# Shaping a minibinder for a DUF29 protein

A lone tryptophan stands out among the leucines and isoleucines of this site, a largely helical surface that also includes charged side chains and a short loop. The target is a DUF29 domain-containing protein from Cyanobacteriota, and the starting design is a 92-residue minibinder that meets it with helices 1 and 3. None of these binders has been made or tested, so all structures and outcomes are computed predictions.

Target sequence: MKKDTWLNQLQFLYEQDEHLWLTETIKLLKANRLAELDIQHLIEELEALSKRDKNRVESFLRQIIIHLLLWQYWSKEFELNHRHWQGEIATFRVQLNGYLSTNLEKYLLDNQEKIYQDAVFIVGQKTEISPHNFPLNCPYSLEQMLDRHWLPERN

Starting binder: SKKRRNEMRKALQDIIEDILDLIRDKGSPPEAKLATAQAIIAKLEALEAKHPGDPKEEVATLRKQLALAKYLIKAYEEIIRRRIRRGRSSSQ

The predicted pose of the binder on its target:
């Protein structure tokens, strides 16, 4: 009926004009017209917001791990580049520590091994180092990676 | 001001995750879900009170996100309340 028609139009509007969709959604919410809400797209909007923040902290941590691996394992370039790598590590640590929330920290803990494996792949593409020369699992704790004063002992 | 924006962003991120966890929760009884929704609403209202003001700049995006979260959780609270009213006998 009329309510079902409006809901279908609102769901279609989401793909056509998200700004107008949001405006109409706010009107429905203020009027307490819950049966006409596009609940699925509301959930998707919150999930997209959460995902954006998760992607950002994941990227910061991946960059920290990449440069820790370069610091620890890329002896060929160490003398020329170690101060640059320290600068990058410091930059990403500042950004990551400033961005974290309780839920984002838990997300990083839950995904640390995946992020490490992506970092190993990237370092393997950038250097002559075989991926087999890196530890199988992430050798750094999240606490160590966030500690602005910590660097691994070089081999 | 940068410190206050960062506090607001962090708090809002945690509240958004709490809302998503509530929506994904398939096991809790409706009365427990209602209590959780009310706690989330209280956190949101406290966050709004702590961060008054209306700069049209950096916080405009945060204000839109806060409004979306606020209105969604209030709508979800009402859905839960309607379920409790309909399900006075505890049949599922």
């Amino acid at each position: 009926m009329k309510k079902d028609t409006w809901l279908n139009q609102l769901q279609f509007l989401y793909e056509q004009d998200e700004h107008l969709w949001l405006t109409e959604t706010i009107k429905l919410l203020k009027a307490n017209r819950l049966a006409e809400l596009d609940i699925q797209h509301l959930i998707e909007e919150l999930e997209a917001l959460s995902k954006r923040d998760k992607n950002r902290v994941e990227s910061f941590l991946r960059q920290i791990i990449i440069h820790l691996l370069l610091w620890q394992y890329w002896s060929k370039e160490f003398e020329l580049n170690h101060r640059h790598w320290q600068g990058e590590i410091a930059t990403f640590r500042v950004q990551l520590n400033g961005y974290l929330s309780t839920n984002l920290e838990k997300y990083l803990l839950d995904n640390q091994e995946k992020i490490y494996q992506d970092a190993v792949f990237i370092v393997g593409q950038k250097t002559e180092i075989s991926p087999h020369n890196f530890p199988l699992n992430c050798p750094y704790s999240l606490e160590q990676m966030l500690d602005r004063h910590w660097l691994p002992e070089r081999n | 001001s940068k410190k206050r924006r960062n506090e607001m962003r962090k708090a809002l991120q945690d509240i958004i995750e709490d809302i998503l966890d509530l929506i994904r929760d398939k096991g809790s009884p409706p009365e427990a879900k209602l209590a959780t929704a009310q706690a989330i609403i209280a956190k949101l209202e406290a966050l709004e009170a702590k961060h008054p003001g209306d700069p049209k700049e950096e916080v405009a995006t945060l204000r839109k996100q806060l409004a979306l979260a606020k209105y969604l959780i209030k709508a979800y609270e009402e859905i839960i309340r309607r379920r409790i009213r309909r399900g006075r006998s505890s049949s599922q």

Each round edits the working design, meaning the best binder so far, and is judged against it.

## Round 1

Binder Gln13, in helix 1, rests against target Asp53, while Lys70, in helix 3, has no lasting target contact. Gln13Ser with Lys70Met: keep or toss?

Keep; predicted binding improves greatly, and both edits enter the working design. Ser13 hydrogen-bonds to target Ser101 and Asn103, and its backbone also bonds to Asn103. Met70 finds no steady partner here. A short hydroxyl side chain probably fits this polar spot better than glutamine, though neither edit is tried alone.

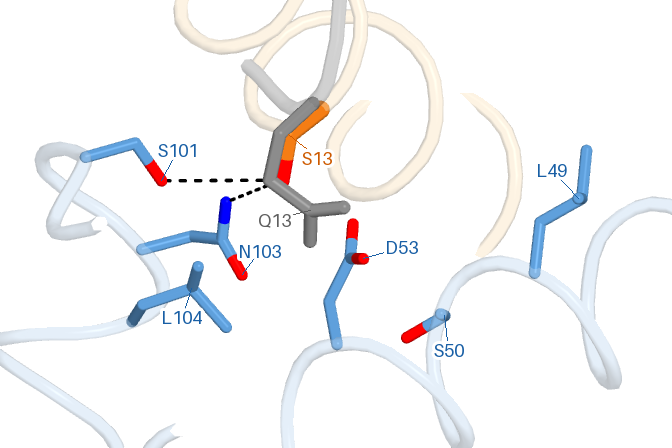
Gln13Ser near target Asp53, Ser101 and Asn103, with the old side chain gray, the new one orange and target residues blue. Each close-up shows one of several predicted models, with close polar atoms joined by dashes; the description keeps to bonds found in a majority of the models.

## Round 2

Binder Gln65, in helix 3, lies against target Leu49. Which way does predicted binding move with Gln65Glu?

Upward, and the edit is carried forward. Glu65 retains the Leu49 contact and adds a salt bridge to target Arg52, likely helping because it supplies a complementary charge in nearly the same shape. Elsewhere, binder Lys10 gains a hydrogen bond to the backbone of target Asn97.

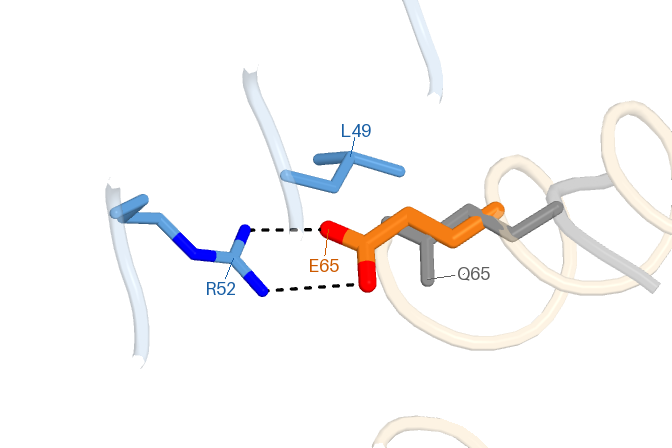
Gln65Glu beside target Leu49 and Arg52.

## Round 3

In binder helix 3, Glu65 meets target Leu49 and Arg52, and Tyr71 touches target Ile26 and Leu29. Is the variant with Glu65Tyr and Tyr71Trp predicted to bind worse than the working design?

Yes, worse, so both edits are dropped. Tyr65 stays on Leu49 and hydrogen-bonds to target Glu45, but the salt bridge is gone. Trp71 holds only Leu29, and binder Ile19 and Leu72 each lose some packing. Lost charge, added bulk or both may be responsible.

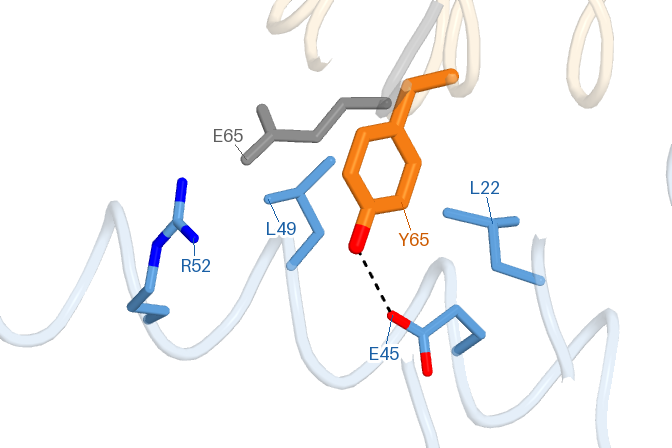
Glu65Tyr among target Glu45, Leu49 and Arg52.

## Round 4

Binder Lys10, in helix 1, runs along target Gly98 through Ser101 and hydrogen-bonds to the backbone of Asn97. Is the Lys10Leu variant predicted to bind more strongly?

No, it appears far weaker, and lysine stays. Leu10 touches only target Tyr99 and Ser101. Shorter and unable to donate a side-chain hydrogen bond, leucine seems poorly matched to this stretch of exposed backbone.

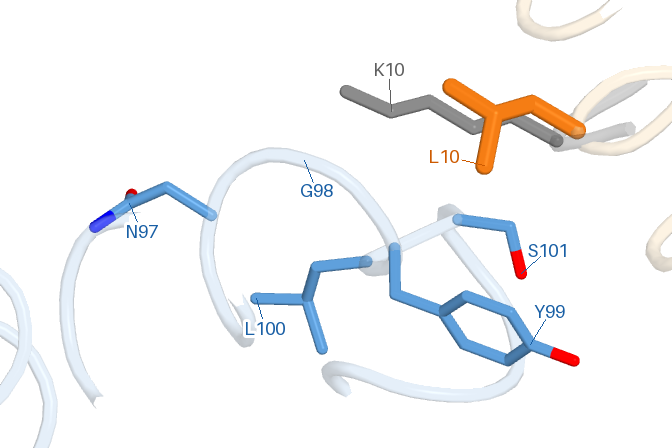
Lys10Leu along target Asn97 through Ser101.

## Round 5

Binder Ile23, in helix 1, sits against target Ile43, and Ala75, in helix 3, only grazes target Leu34, Leu37 and Ile39. True or false: Ile23Gln with Ala75Val weakens predicted binding.

True, by a wide margin, and neither is kept. Gln23 scarcely reaches Ile43, Val75 has no stable contact, and binder Arg24 loses its salt bridge to target Glu47. A polar amide may suit Ile43 poorly, but the valine could share the blame.

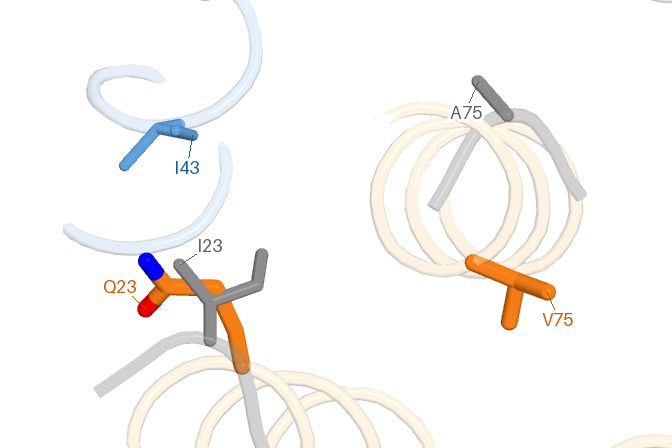
Ala75Val and Ile23Gln with target Ile43, the old binder overlaid on the new pose.

## Round 6

Binder Ile23 again starts out against target Ile43. Ile23Val: keep or toss?

Either would do, as predicted binding is about the same; the working design retains isoleucine. Val23 still reaches Ile43, which suggests that a smaller branched hydrocarbon is enough here.

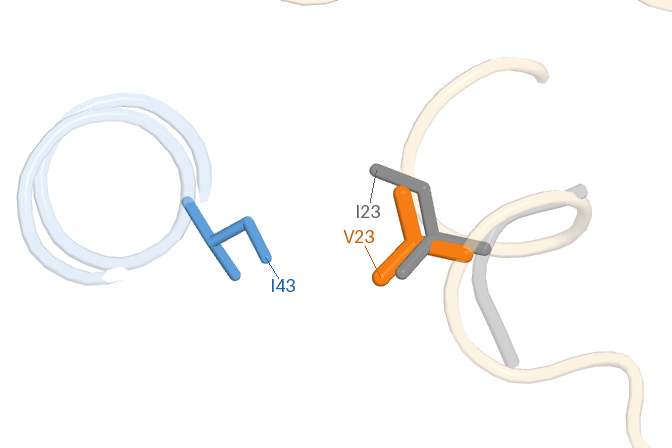
Ile23Val next to target Ile43.

## Round 7

The ring of binder Tyr71, in helix 3, leans on target Ile26 and Leu29. In which direction does Tyr71Ala move predicted binding?

Sharply upward, and the edit joins the working design. Ala71 contacts target Leu37 and Leu42 instead. Binder Ala67 now reaches target Ile26, and binder Leu68 reaches the site's tryptophan, Trp21. Removing the ring probably lets helix 3 settle more snugly onto this hydrophobic surface.

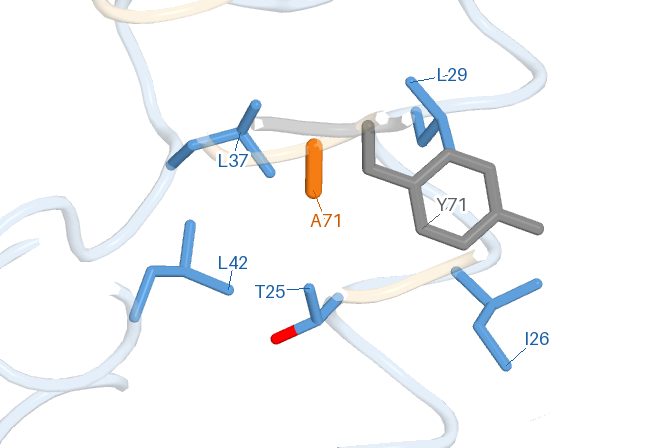
Tyr71Ala among target Ile26, Leu29, Leu37 and Leu42.

## Round 8

Binder Glu65 rests on target Leu49 and pairs with Arg52. Is the Glu65Leu variant expected to bind worse than the working design?

Yes, far worse, so glutamate remains. Leu65 gives up both partners for target Leu46, the binder shifts its pose, and helix 3 loses contacts with target Trp21, Leu22 and Ile26. New salt bridges from binder Lys64 to target Glu18 and Glu45 do not compensate. The pairing with Arg52 may help hold the helix in place.

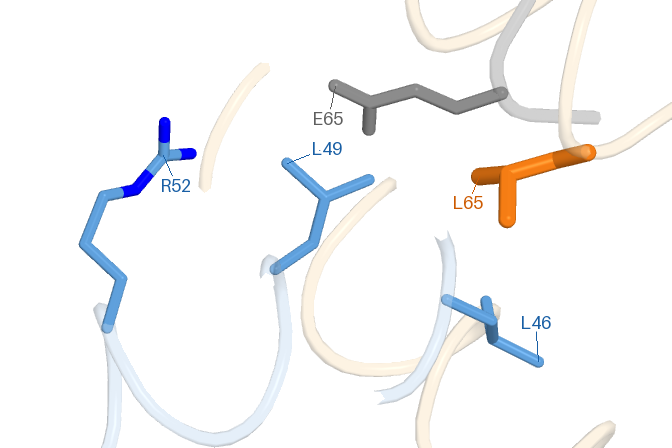
Glu65Leu near target Leu46, Leu49 and Arg52.

## Round 9

Binder Ala71 nestles against target Leu37 and Leu42. Is the Ala71Gln variant predicted to bind more tightly?

No, it looks much weaker, and alanine stays. Gln71 spreads over target Thr25, Ile26, Leu29 and Leu42, but broader contact need not mean a better fit. Like tyrosine, it is probably too large here, and it brings an amide into mostly nonpolar surroundings.

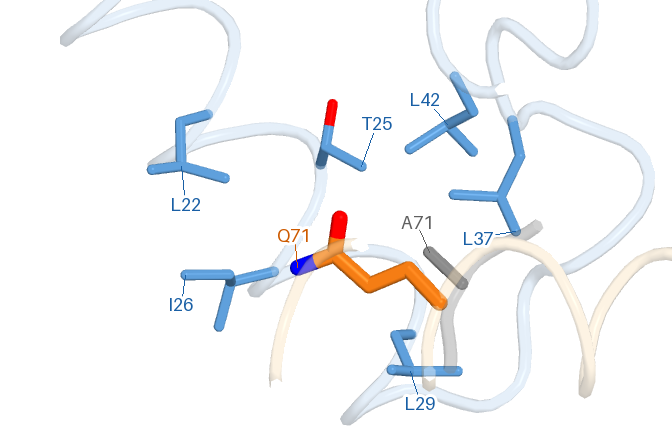
Ala71Gln among target Thr25, Ile26, Leu29 and Leu42.

## Round 10

Binder Leu68, in helix 3, contacts target Trp21, Leu22 and Leu42. True or false: Leu68Trp is predicted to make a weaker binder.

True, and the edit is set aside. Trp68 keeps those partners and adds target Glu45 and Leu49, so the contacts alone do not explain the decline. The large ring may crowd a closely fitted surface.

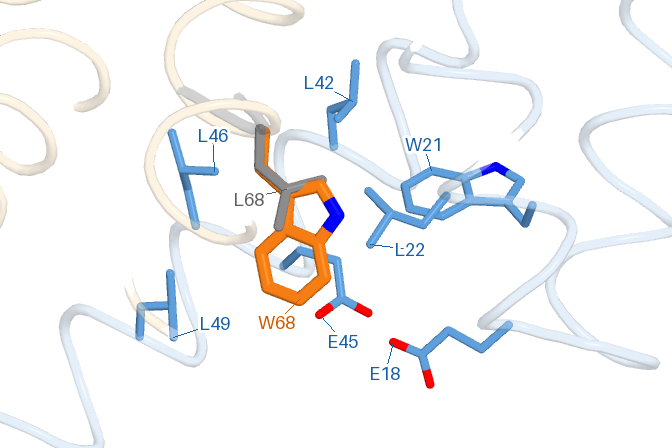
Leu68Trp with target Trp21, Leu22, Leu42, Glu45 and Leu49.

## Round 11

Binder Asn6, in helix 1, just brushes target Gly98. Is Asn6Ser one to keep or to toss?

Either, since predicted binding hardly changes; asparagine stays. Ser6 hydrogen-bonds to the Gly98 backbone, but at the rim of the interface such a bond may merely replace one to water.

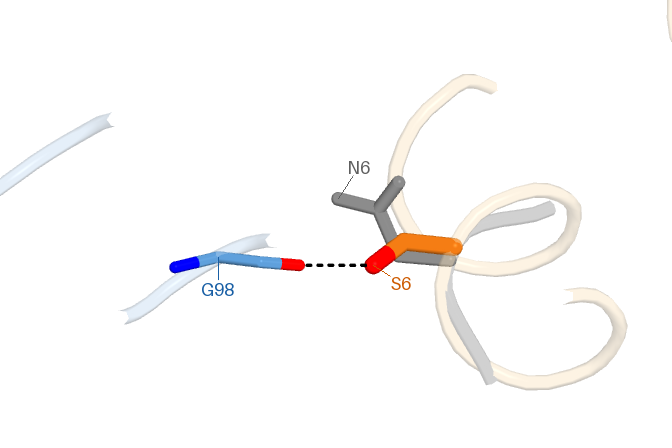
Asn6Ser beside target Gly98.

## Round 12

Binder Lys10 bonds to the backbone of target Asn97 and lies along Gly98 through Ser101. Where does predicted binding go with Lys10Arg?

Nowhere; it stays roughly flat, and lysine is retained. Arg10 bonds to the Gly98 backbone instead and still covers Tyr99 through Ser101. Set beside the leucine result, this suggests that the position needs a long, positively charged hydrogen-bond donor.

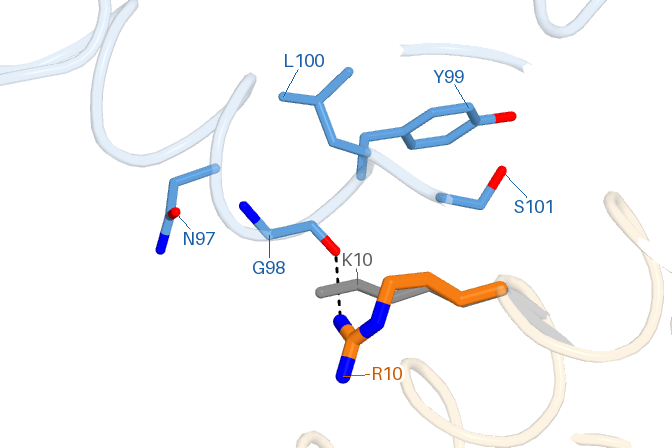
Lys10Arg along target Asn97 through Ser101.

## Round 13

Binder Met8, in helix 1, makes no sustained target contact. Is the Met8Phe variant predicted to bind worse than the working design?

No, they are comparable, and methionine stays. Phe8 has no steady partner either, which likely explains the indifference. Neighboring Arg9 loses its hydrogen bonds to the target backbone at no evident cost.

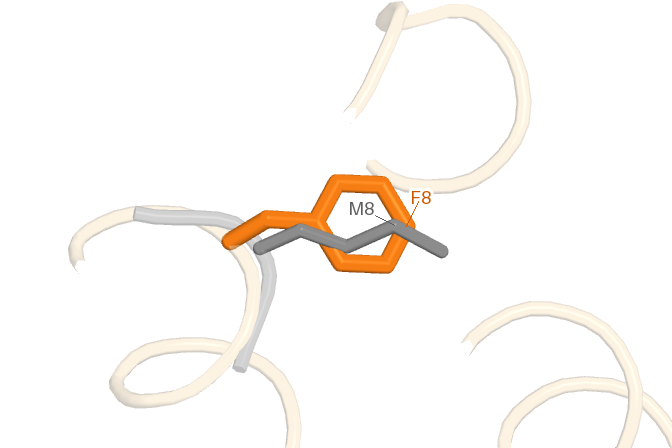
Met8Phe, with no target residue near enough to draw.

## Round 14

Binder Arg9, in helix 1, lies on target Tyr99 and bonds to the backbone of Gly98 and Tyr99. Binder Lys64, in helix 3, touches target Leu22. Are Arg9Leu and Lys64Leu together predicted to strengthen binding?

No, the variant appears comparable and is not adopted. Leu9 keeps the Tyr99 contact without the hydrogen bonds, and Leu64 stays on Leu22. Nonpolar contact may be what counts at both positions, although opposing effects could cancel.

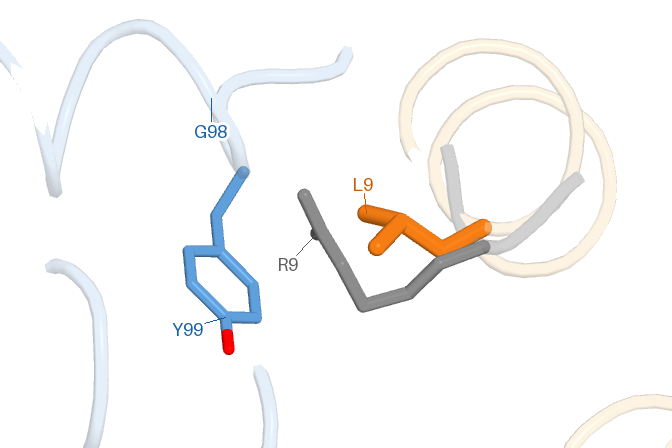
Arg9Leu beside target Gly98 and Tyr99.

## Round 15

Binder Leu20, in helix 1, presses against target Leu46 and Glu47. True or false: Leu20Thr lowers predicted affinity.

True, so leucine remains. Thr20 has no steady target contact, probably because it is too short and polar to cover the same patch.

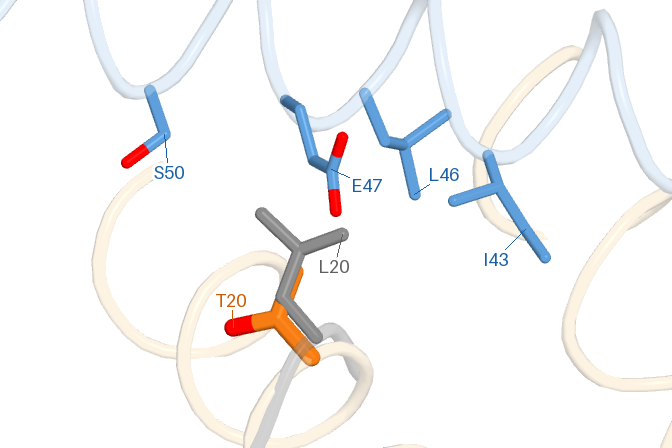
Leu20Thr near target Leu46 and Glu47.

## Round 16

Binder Leu68 sits among target Trp21, Leu22 and Leu42. Leu68Val: keep or toss?

Either; modelled binding is essentially unchanged, and leucine stays. Val68 keeps Leu42 and trades Trp21 and Leu22 for target Leu46, which binder Ala69 now touches too. One set of hydrophobic contacts seems to stand in for another.

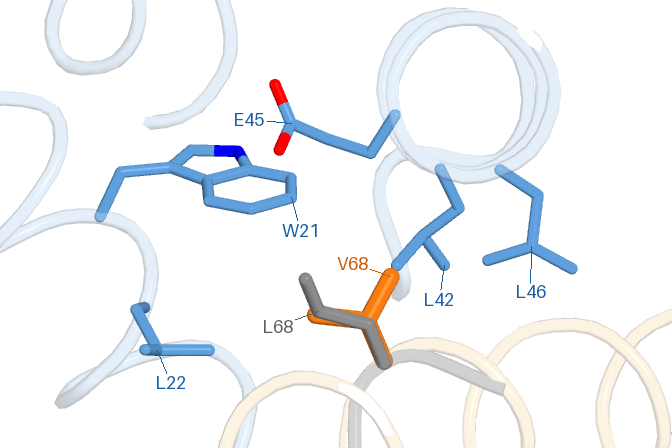
Leu68Val among target Trp21, Leu22, Leu42 and Leu46.

## What the target wants

The best design overall comes from round 7. It carries Gln13Ser, Gln65Glu, Lys70Met and Tyr71Ala, and is predicted to bind far better than the start, with a confidently modelled interface.

Final binder: SKKRRNEMRKALSDIIEDILDLIRDKGSPPEAKLATAQAIIAKLEALEAKHPGDPKEEVATLRKELALAMALIKAYEEIIRRRIRRGRSSSQ

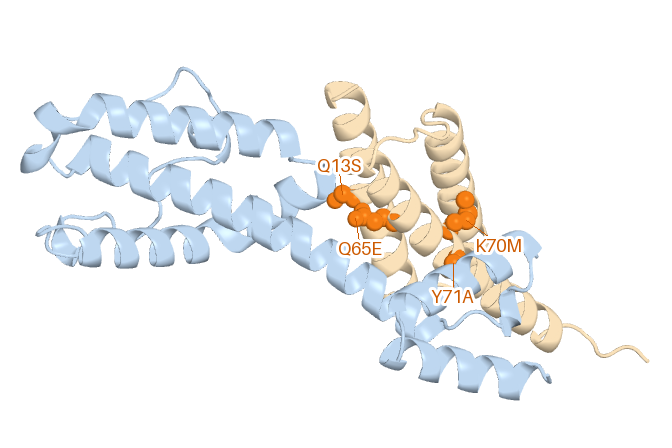
The final complex, with the target pale blue, the binder pale orange and side chains that differ from the start as orange spheres.

Early in binder helix 1, the predictions favor hydrogen bonds to the target's Asn97 through Asn103 stretch. That means lysine or arginine at position 10 and probably a small serine at 13, beside the unvaried Asp14. Farther along, they favor hydrophobic side chains: leucine at 20 against target Leu46, and isoleucine or valine at 23 against target Ile43. Binder Glu17 and Arg24, also unvaried, form salt bridges with target Lys54 and Glu47.

On helix 3, they favor glutamate at 65 opposite target Arg52, leucine or valine at 68, and a small alanine at 71, with Leu72 lying on the neighboring hydrophobic surface. Binder positions 6, 8, 9 and 64 tolerate the substitutions tried.

The predictions argue against replacing the charge at 10 or 65 with leucine, shortening 20 to threonine, and adding bulk at 68 or 71, even when the larger side chain touches more of the target.